The target was serralysin from Pseudomonas: MFSVWDGGGNDTLDFSGFTQNQKINLTATSFSDVGGLVGNVSIAKGVTIENAFGGSGNDLIIGNQVANTIKGGAGNDLIYGGGGADQLWGGAGSDTFVYGASSDSKPGAADKIFDFTSGSDKIDLSGITKGAGVTFVNAFTGHAGDAVLTYASGTNLGTLAVDFSGHGVADFLVTTVGQAAASDIVA

The starting binder was a nanobody, numbered sequentially like the target: DVQLVESGGGLVQPGGSLRLSCAASGRTDSLYVMGWFRQAPGKEREFIGAILLVISFPYYAVSEKGRFTISRDNSKNTLYLQMNSLRPEDTAVYYCAALNDYLGVYEAEKYDYWGQGTLVTVSS

The two are predicted to dock like this:
């Protein structure tokens, strides 16, 4: 058992040297499974860790409420950034970025996925939609569940914007480096 | 190891509701996912929904259109399936399952632990 204590700053849990499947949890008082062991790393109450790096295994990485930098590494990783404007890398492999609430990635504080590979990586909104899906449109119609995908080939930047409330404006936004297709969105 | 016990099944009229429960016991601290599947006679097991336990992140089958809600109690040892607007096609044995991994959530063959199931019959 190892507990993390820190007085502030921009701090990183770097477990990139391991090949085992890991659970890396940045929330305070949480436990992580590192190097093939269970519950062997914890974060003390009142401590904020901003960054997490996984290894070559299939990792589960859980961010917290601040802006996090998360790198999955090799392997098929599942990344939950949580709140805040996160900077996310899936790395090599087929990676999934999950969102449980529209506020996890909202306009003005949107996550950015820096290495999105269409056909391999996925953005999973099913925690928000509860399986109801989204409707891909060219522009919001005022109907809840409208989703707009954009891509600018000159900069290789994409966006996924969703109007979950039906007010005709996005209340969910994530940006990607690399084009995301509708088939990459689980909803 | 892990033991899963379902309850709450029974006979219900079309349009009715049921709440299924799954009590988990044993070495539950290593579990990543708990979920619900169902199997109608002559059919393969069908995914209904699951929860990634550490953050209570829900997964749902697209076909359910919001009729079913998966949830857990604050102790995190009991999983629920609230089923509304039930139809005769929902008649099946409902299984609770648990997974020591976060990959393969939708795939029955990936789950490590299974309950014995609870029968739900939707019939007038």
């Amino acid at each position: 058992m190892f507990s993390v204590w820190d007085g502030g700053g921009n701090d990183t849990l770097d477990f990139s040297g391991f090949t085992q499947n890991q659970k890396i949890n940045l929330t305070a008082t949480s436990f992580s499974d590192v190097g093939g062991l269970v519950g062997n790393v914890s974060i003390a109450k009142g401590v904020t860790i901003e960054n997490a790096f996984g290894g070559s295994g299939n990792d589960l990485i859980i961010g917290n409420q601040v802006a996090n930098t998360i790198k999955g590494g090799a392997g098929n990783d599942l990344i939950y950034g949580g709140g805040g404007a996160d900077q996310l890398w899936g790395g090599a492999g087929s990676d999934t970025f999950v969102y449980g609430a529209s506020s996890d990635s909202k306009p003005g504080a949107a996550d950015k996925i820096f290495d999105f590979t269409s056909g391999s990586d996925k953005i999973d909104l099913s925690g928000i939609t509860k399986g109801a899906g989204v409707t891909f449109v060219n522009a919001f119609t005022g109907h809840a569940g409208d989703a707009v995908l954009t891509y600018a080939s000159g900069t290789n930047l994409g966006t996924l914007a969703v109007d979950f409330s039906g007010h005709g404006v996005a209340d969910f936004l994530v940006t990607t480096v690399g084009q995301a297709a509708a088939s990459d969105i689980v909803a | 190891d892990v033991q899963l016990v379902e309850s709450g099944g029974g006979l219900v009229q079309p349009g009715g509701s049921l709440r299924l429960s799954c009590a988990a016991s044993g070495r539950t601290d290593s579990l990543y996912v708990m979920g619900w599947f169902r199997q109608a006679p002559g059919k393969e097991r069908e995914f209904i929904g699951a929860i990634l336990l550490v953050i209570s992140f829900p997964y749902y089958a697209v076909s359910e259109k919001g009729r079913f809600t998966i949830s857990r109690d604050n102790s995190k040892n009991t999983l629920y399936l609230q089923m509304n607007s039930l139809r005769p096609e929902d008649t099946a044995v409902y299984y609770c399952a648990a997974l020591n991994d976060y990959l393969g959530v939708y795939e029955a063959e990936k789950y490590d632990y299974w309950g014995q199931g609870t029968l739900v019959t939707v019939s007038s």

All structures, and the effects of every sequence change, were inferred from computational predictions rather than measured.

## Trial 1: p.Tyr32Phe

With p.Tyr32Phe in CDR1, the modelled complex seemed far more loosely bound. In the starting design, Tyr32 lay against the target's Lys23 and Leu60 and hydrogen-bonded to its Asp33. Phenylalanine kept the ring but lacked the hydroxyl, and the variant could not be placed reliably on the target, suggesting that a polar group mattered beside these charged residues. The starting design remained the template, the best design so far and the basis for the next swap.

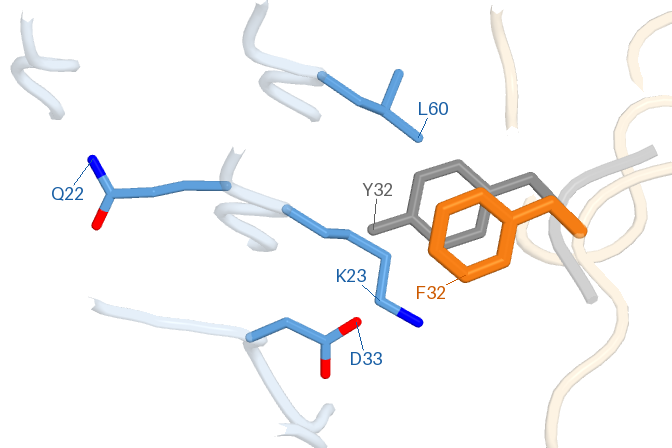
The p.Tyr32Phe swap near target Lys23, Asp33 and Leu60, with the old side chain gray, the new one orange and target residues blue. Each close-up shows one of several predicted models, with close polar atoms joined by dashes; only those that persist from model to model count as bonds in the text.

## Trial 2: p.Tyr32Gln and p.Tyr102Asn

Versus the template, the variant with p.Tyr32Gln and p.Tyr102Asn was predicted to be much the weaker binder. Tyr102 in CDR3 had rested on target Asn58, Asp59 and Leu60 and hydrogen-bonded to their backbone. Replacing both rings with smaller amides probably stripped away packing around Leu60, but no dependable arrangement emerged, and neither swap could be blamed alone.

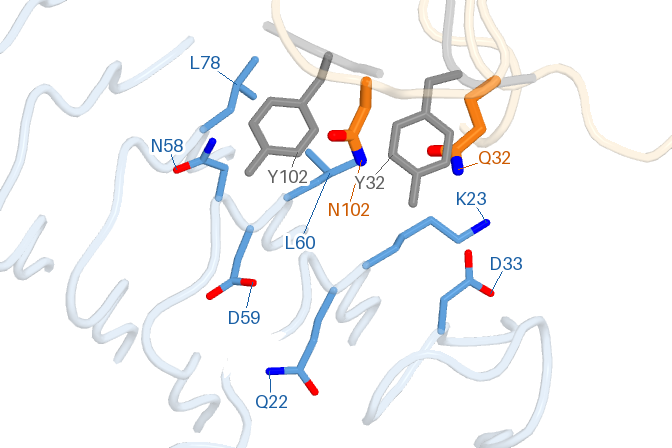
The p.Tyr32Gln and p.Tyr102Asn swaps with target Lys23, Asp33, Asn58, Asp59 and Leu60.

## Trial 3: p.Val54Trp and p.Tyr106Phe

The computed binding call for p.Val54Trp with p.Tyr106Phe was a large loss. Val54 in CDR2 had touched target Ile62, while Tyr106 in CDR3 had hydrogen-bonded to target Asp124. The variant's position on the target was uncertain; crowding by the indole, loss of the hydroxyl, or both could have been responsible.

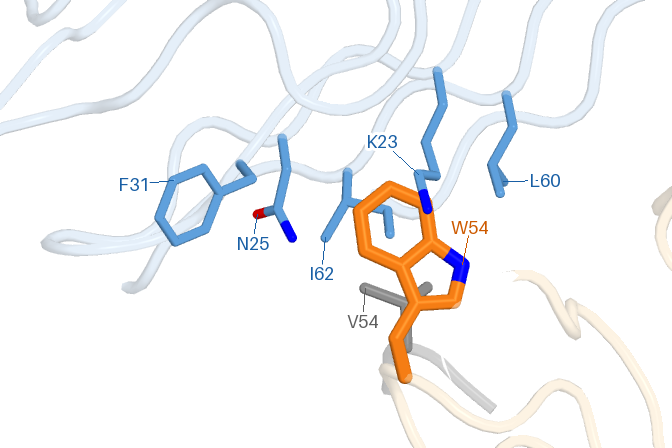
The p.Val54Trp swap with target Asn25, Phe31, Leu60 and Ile62.

## Trial 4: p.Ile55Met and p.Phe57Asn

Together, p.Ile55Met and p.Phe57Asn were a large predicted loss for binding. In the template's CDR2, Ile55 met target Ile62 and Tyr80, and Phe57 covered target Val98, Tyr99, Gly100 and Gly127. A flexible methionine and a small polar asparagine may have served this largely nonpolar surface poorly, though there was no trustworthy model of their contacts.

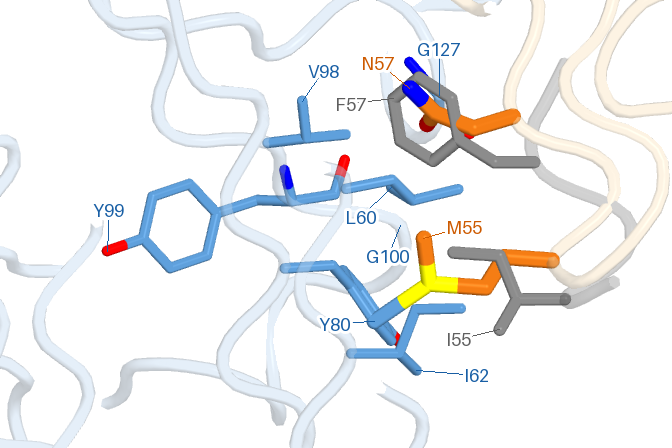
The p.Ile55Met and p.Phe57Asn swaps with target Ile62, Tyr80, Val98 and Gly100.

## Trial 5: p.Phe57Met

For p.Phe57Met, predicted binding moved in neither direction appreciably. Methionine kept contact with target Val98 and Gly100, gave up Tyr99 and Gly127, and reached Tyr80. Elsewhere, binder Tyr59 settled against target Asp124, and binder Tyr106 gained a hydrogen bond to target Ser126. An aromatic ring thus seemed dispensable at position 57, but without a gain the swap was not kept.

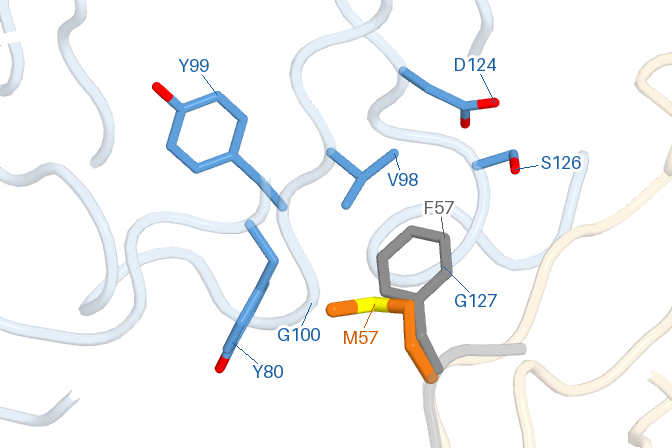
The p.Phe57Met swap with target Tyr80, Val98, Tyr99, Gly100 and Gly127.

## Trial 6: p.Tyr59Asn

Once p.Tyr59Asn was made, the binder was expected to grip the target about as tightly as the template did. Tyr59 in CDR2 had only grazed target Leu78, Val98, Asp124 and Ser126, whereas the asparagine made a backbone hydrogen bond with Ser126. Binder Pro58 shifted from target Gly127 to Val98 and Asp124, and binder Tyr60 lost touch with target Lys130. These changes apparently cancelled out, and the template stood.

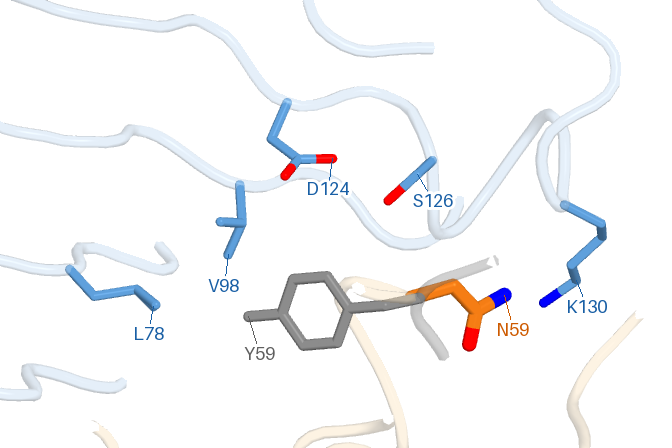
The p.Tyr59Asn swap with target Val98, Asp124, Ser126 and Lys130.

## Trial 7: p.Ile55Trp

With p.Ile55Trp, the modelled complex seemed much more loosely bound. Ile55 had fitted against Ile62 and Tyr80 on the target's strands, and the tryptophan variant found no convincing way to dock. The space there was probably too tight for a broad, rigid ring system.

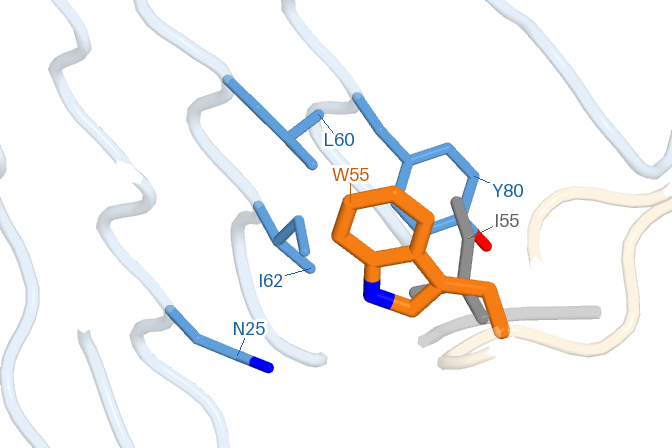
The p.Ile55Trp variant laid onto the template's pose, with target Leu60, Ile62 and Tyr80.

## Trial 8: p.Val54Tyr and p.Leu103Ile

Against the template, the variant carrying p.Val54Tyr and p.Leu103Ile was predicted to be a far weaker binder. Val54 had contacted target Ile62, and Leu103 in CDR3 had leaned on target Asn58; the new contacts could not be established. As in trial 3, an aromatic residue at position 54 accompanied a loss, hinting at limited room, although the altered branching at position 103 might also have hurt.

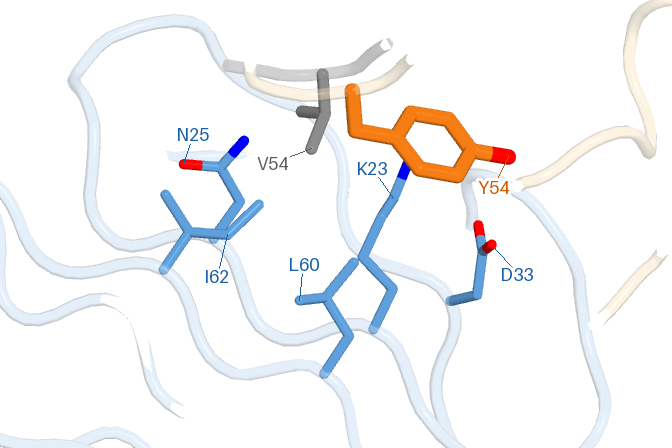
The p.Val54Tyr swap with target Lys23, Asn25, Leu60 and Ile62.

## Trial 9: p.Tyr59Asp

The computed binding call for p.Tyr59Asp was a heavy loss. Tyr59 had made only glancing contacts, yet its replacement left the binding geometry unresolved. Because the similarly sized, neutral asparagine had been tolerated, charge was the likely cause: a carboxylate here would have sat near that of target Asp124.

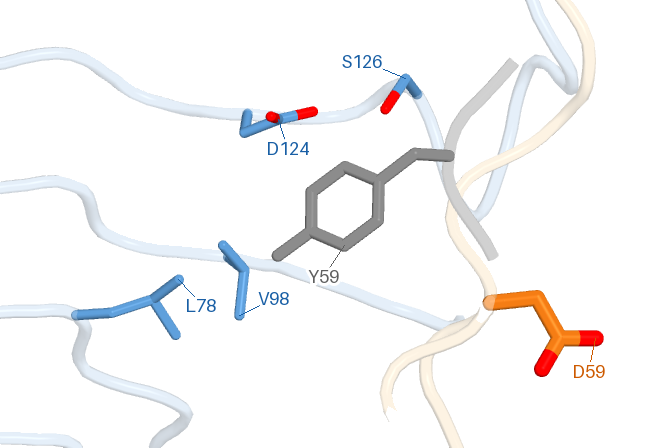
The p.Tyr59Asp variant laid onto the template's pose, with target Leu78, Val98, Asp124 and Ser126.

## Trial 10: p.Tyr32Glu and p.Ile55Tyr

The pairing of p.Tyr32Glu and p.Ile55Tyr was a large predicted loss for binding. It removed the ring beside target Lys23 and Leu60 and added one where isoleucine had met target Ile62 and Tyr80. No reliable complex resulted. Excess bulk at position 55 would agree with trial 7, but the glutamate's own effect could not be separated.

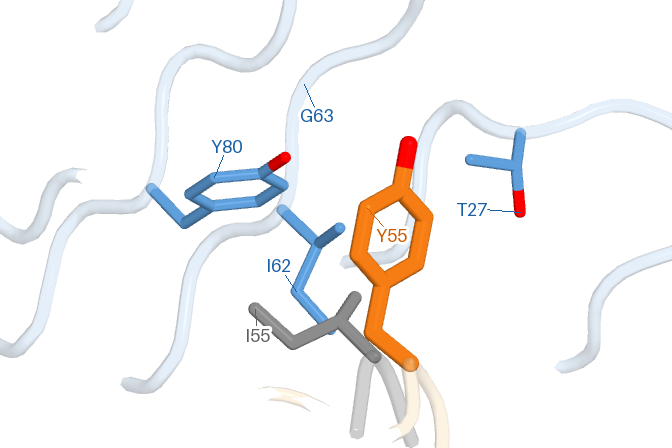
The p.Ile55Tyr swap with target Thr27, Ile62, Gly63 and Tyr80.

## Trial 11: p.Phe57Leu

For p.Phe57Leu, the direction of predicted binding was upward. Leucine kept phenylalanine's contact with target Val98, released Tyr99, Gly100 and Gly127, and engaged Tyr80. Binder Tyr59 now rested on target Val98 and Asp124, and the binder's framework residue Tyr60 reached target Gly127. Since methionine had also reached Tyr80 without benefit, leucine's compact, branched shape may have let the loop seat more closely. This variant became the template.

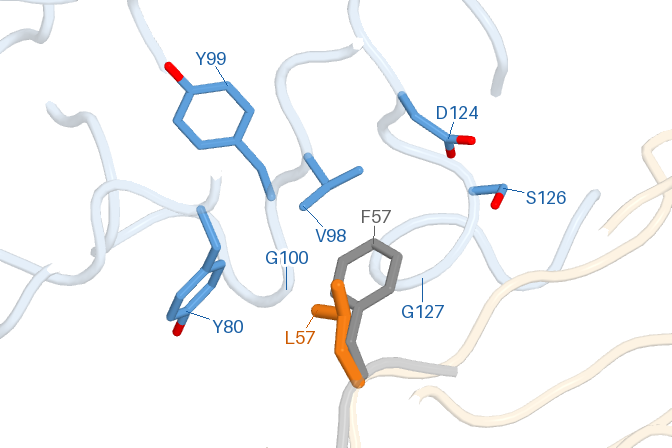
The p.Phe57Leu swap with target Tyr80, Val98, Asp124 and Gly127.

## Trial 12: p.Tyr106Ile

Once p.Tyr106Ile was made, the binder was expected to hold the target more loosely than the new template did. Tyr106 had hydrogen-bonded to target Asp124 and Ser126, while the shorter, nonpolar isoleucine made no lasting contact. Binder Tyr32 also slipped off target Leu60, and binder Tyr59 off target Asp124. A new hydrogen bond between the backbones of binder Lys65 and target Gly131 apparently did not compensate, and Tyr106 was retained.

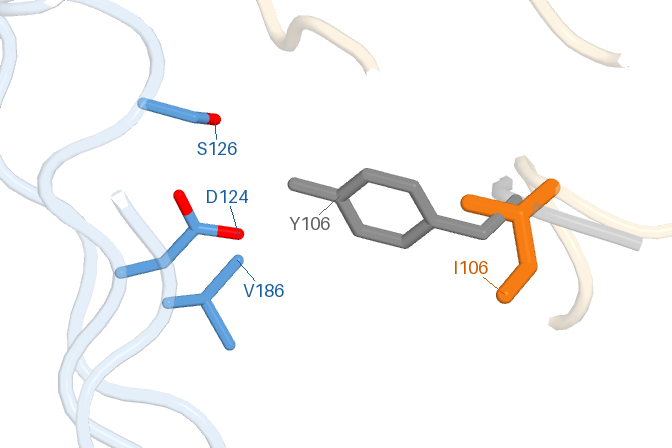
The p.Tyr106Ile swap with target Asp124, Ser126 and Val186.

## Trial 13: p.Tyr32Ile and p.Leu52Phe

With p.Tyr32Ile and p.Leu52Phe, the modelled complex seemed far more loosely bound. Tyr32 and the CDR2 residue Leu52 had both touched target Leu60, with Tyr32 also hydrogen-bonding to target Asp33. Lost polarity at position 32 or added bulk at position 52 could have contributed, but the variant's placement was too uncertain to tell.

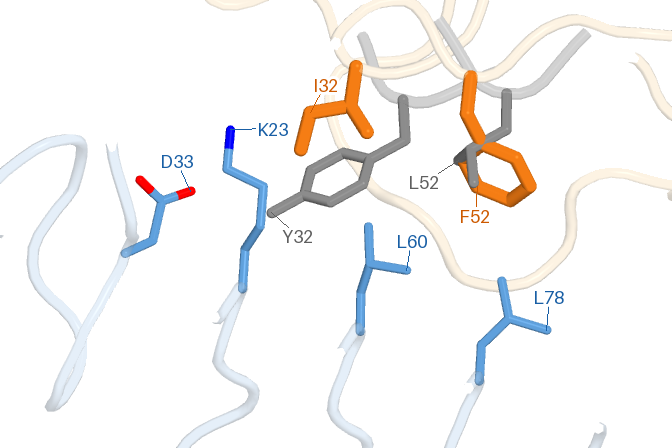
The p.Tyr32Ile and p.Leu52Phe swaps with target Lys23, Asp33, Leu60 and Leu78.

## Trial 14: p.Tyr102His

Versus the template, the p.Tyr102His variant was predicted to be about as good a binder. Like tyrosine, histidine lay against target Asn58, Asp59, Leu60 and Leu78. It kept hydrogen bonds to the target backbone at Asn58 and Asp59 but lost those at Gln22 and Leu60, while binder Tyr32 regained contact with target Lys23. Ring packing therefore seemed more important than the full set of hydrogen bonds. The template was unchanged.

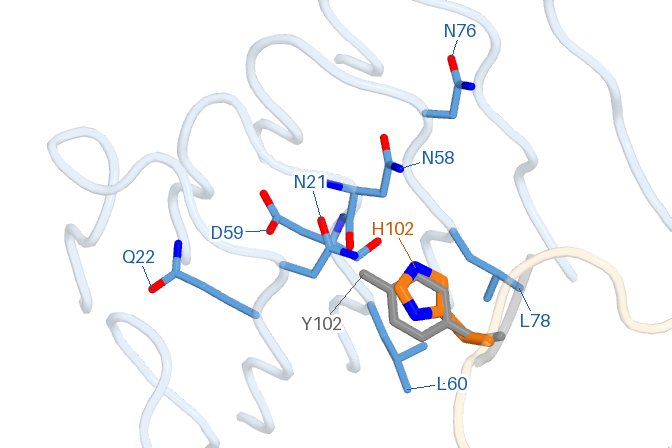
The p.Tyr102His swap with target Gln22, Asn58, Asp59, Leu60 and Leu78.

## Trial 15: p.Tyr102Phe

The computed binding call for p.Tyr102Phe was a large gain. Phenylalanine preserved the packing against target Asn58, Asp59, Leu60 and Leu78 with none of tyrosine's hydrogen bonds. Binder Tyr32 again picked up target Lys23, as it had with histidine, so the contacts alone did not explain the gain. One possibility was that polar groups here cost more to strip of water than their hydrogen bonds repaid. The swap joined p.Phe57Leu in the template.

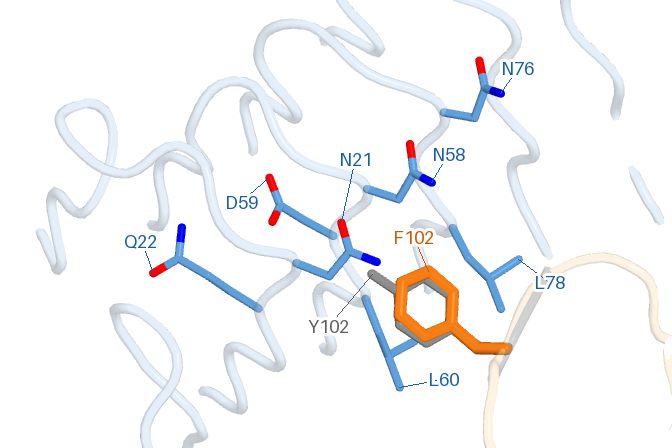
The p.Tyr102Phe swap with target Gln22, Asn58, Asp59, Leu60 and Leu78.

## Trial 16: p.Tyr32Asp and p.Asn100Glu

Together, p.Tyr32Asp and p.Asn100Glu were a predicted gain for binding. In this template, Tyr32 lay against target Lys23 and Leu60 without its earlier hydrogen bond. Aspartate traded that packing for a salt bridge with Lys23, which binder Phe102 now touched as well. Position 100 in CDR3 had no steady target contact before or after. The charge pairing was thus a plausible explanation, although neither swap was tested alone. Both were kept.

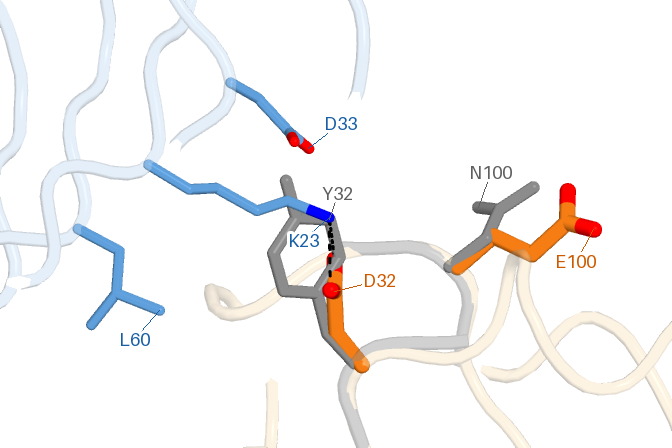
The p.Tyr32Asp and p.Asn100Glu swaps with target Lys23, Asp33 and Leu60.

## What the predictions favored

The best design combined p.Tyr32Asp, p.Phe57Leu, p.Asn100Glu and p.Tyr102Phe. It had a confidently modelled interface and was predicted to bind far better than the starting design.

Its sequence was: DVQLVESGGGLVQPGGSLRLSCAASGRTDSLDVMGWFRQAPGKEREFIGAILLVISLPYYAVSEKGRFTISRDNSKNTLYLQMNSLRPEDTAVYYCAALEDFLGVYEAEKYDYWGQGTLVTVSS

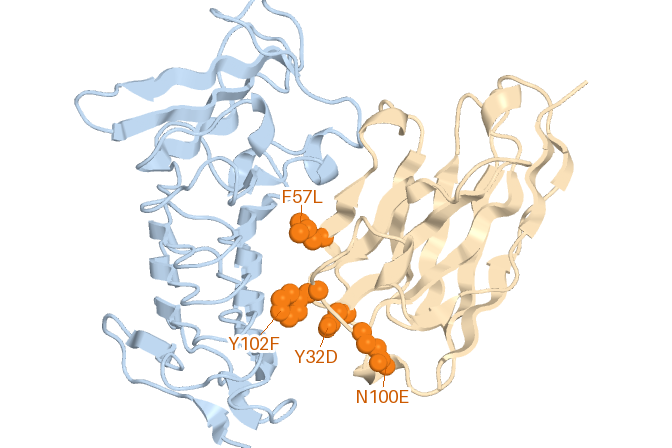
The whole final complex, with the target pale blue, the binder pale orange and side chains that differ from the start as orange spheres.

The predictions favored nonpolar side chains over Leu60, Ile62, Leu78, Tyr80 and Val98 on the target's strands. The binder supplied these through the aliphatic Leu52, Val54, Ile55 and Leu57, and through Phe102. Leucine outperformed phenylalanine and methionine at position 57, and a plain phenyl ring outperformed more polar rings at position 102.

Around this core, they favored complementary polar groups: binder Asp32, introduced alongside Glu100, facing target Lys23, and binder Tyr106 reaching target Asp124 and Ser126. The binder's framework added hydrogen bonds from Tyr60 to target Ser126, and from Gly66 and Thr69 to target Lys130.

Single swaps argued against phenylalanine at binder position 32, tryptophan at 55, aspartate at 59 and isoleucine at 106. Aromatic residues at 52 or 54 and asparagine at 57 or 102 also looked unfavorable, though only on the evidence of paired swaps.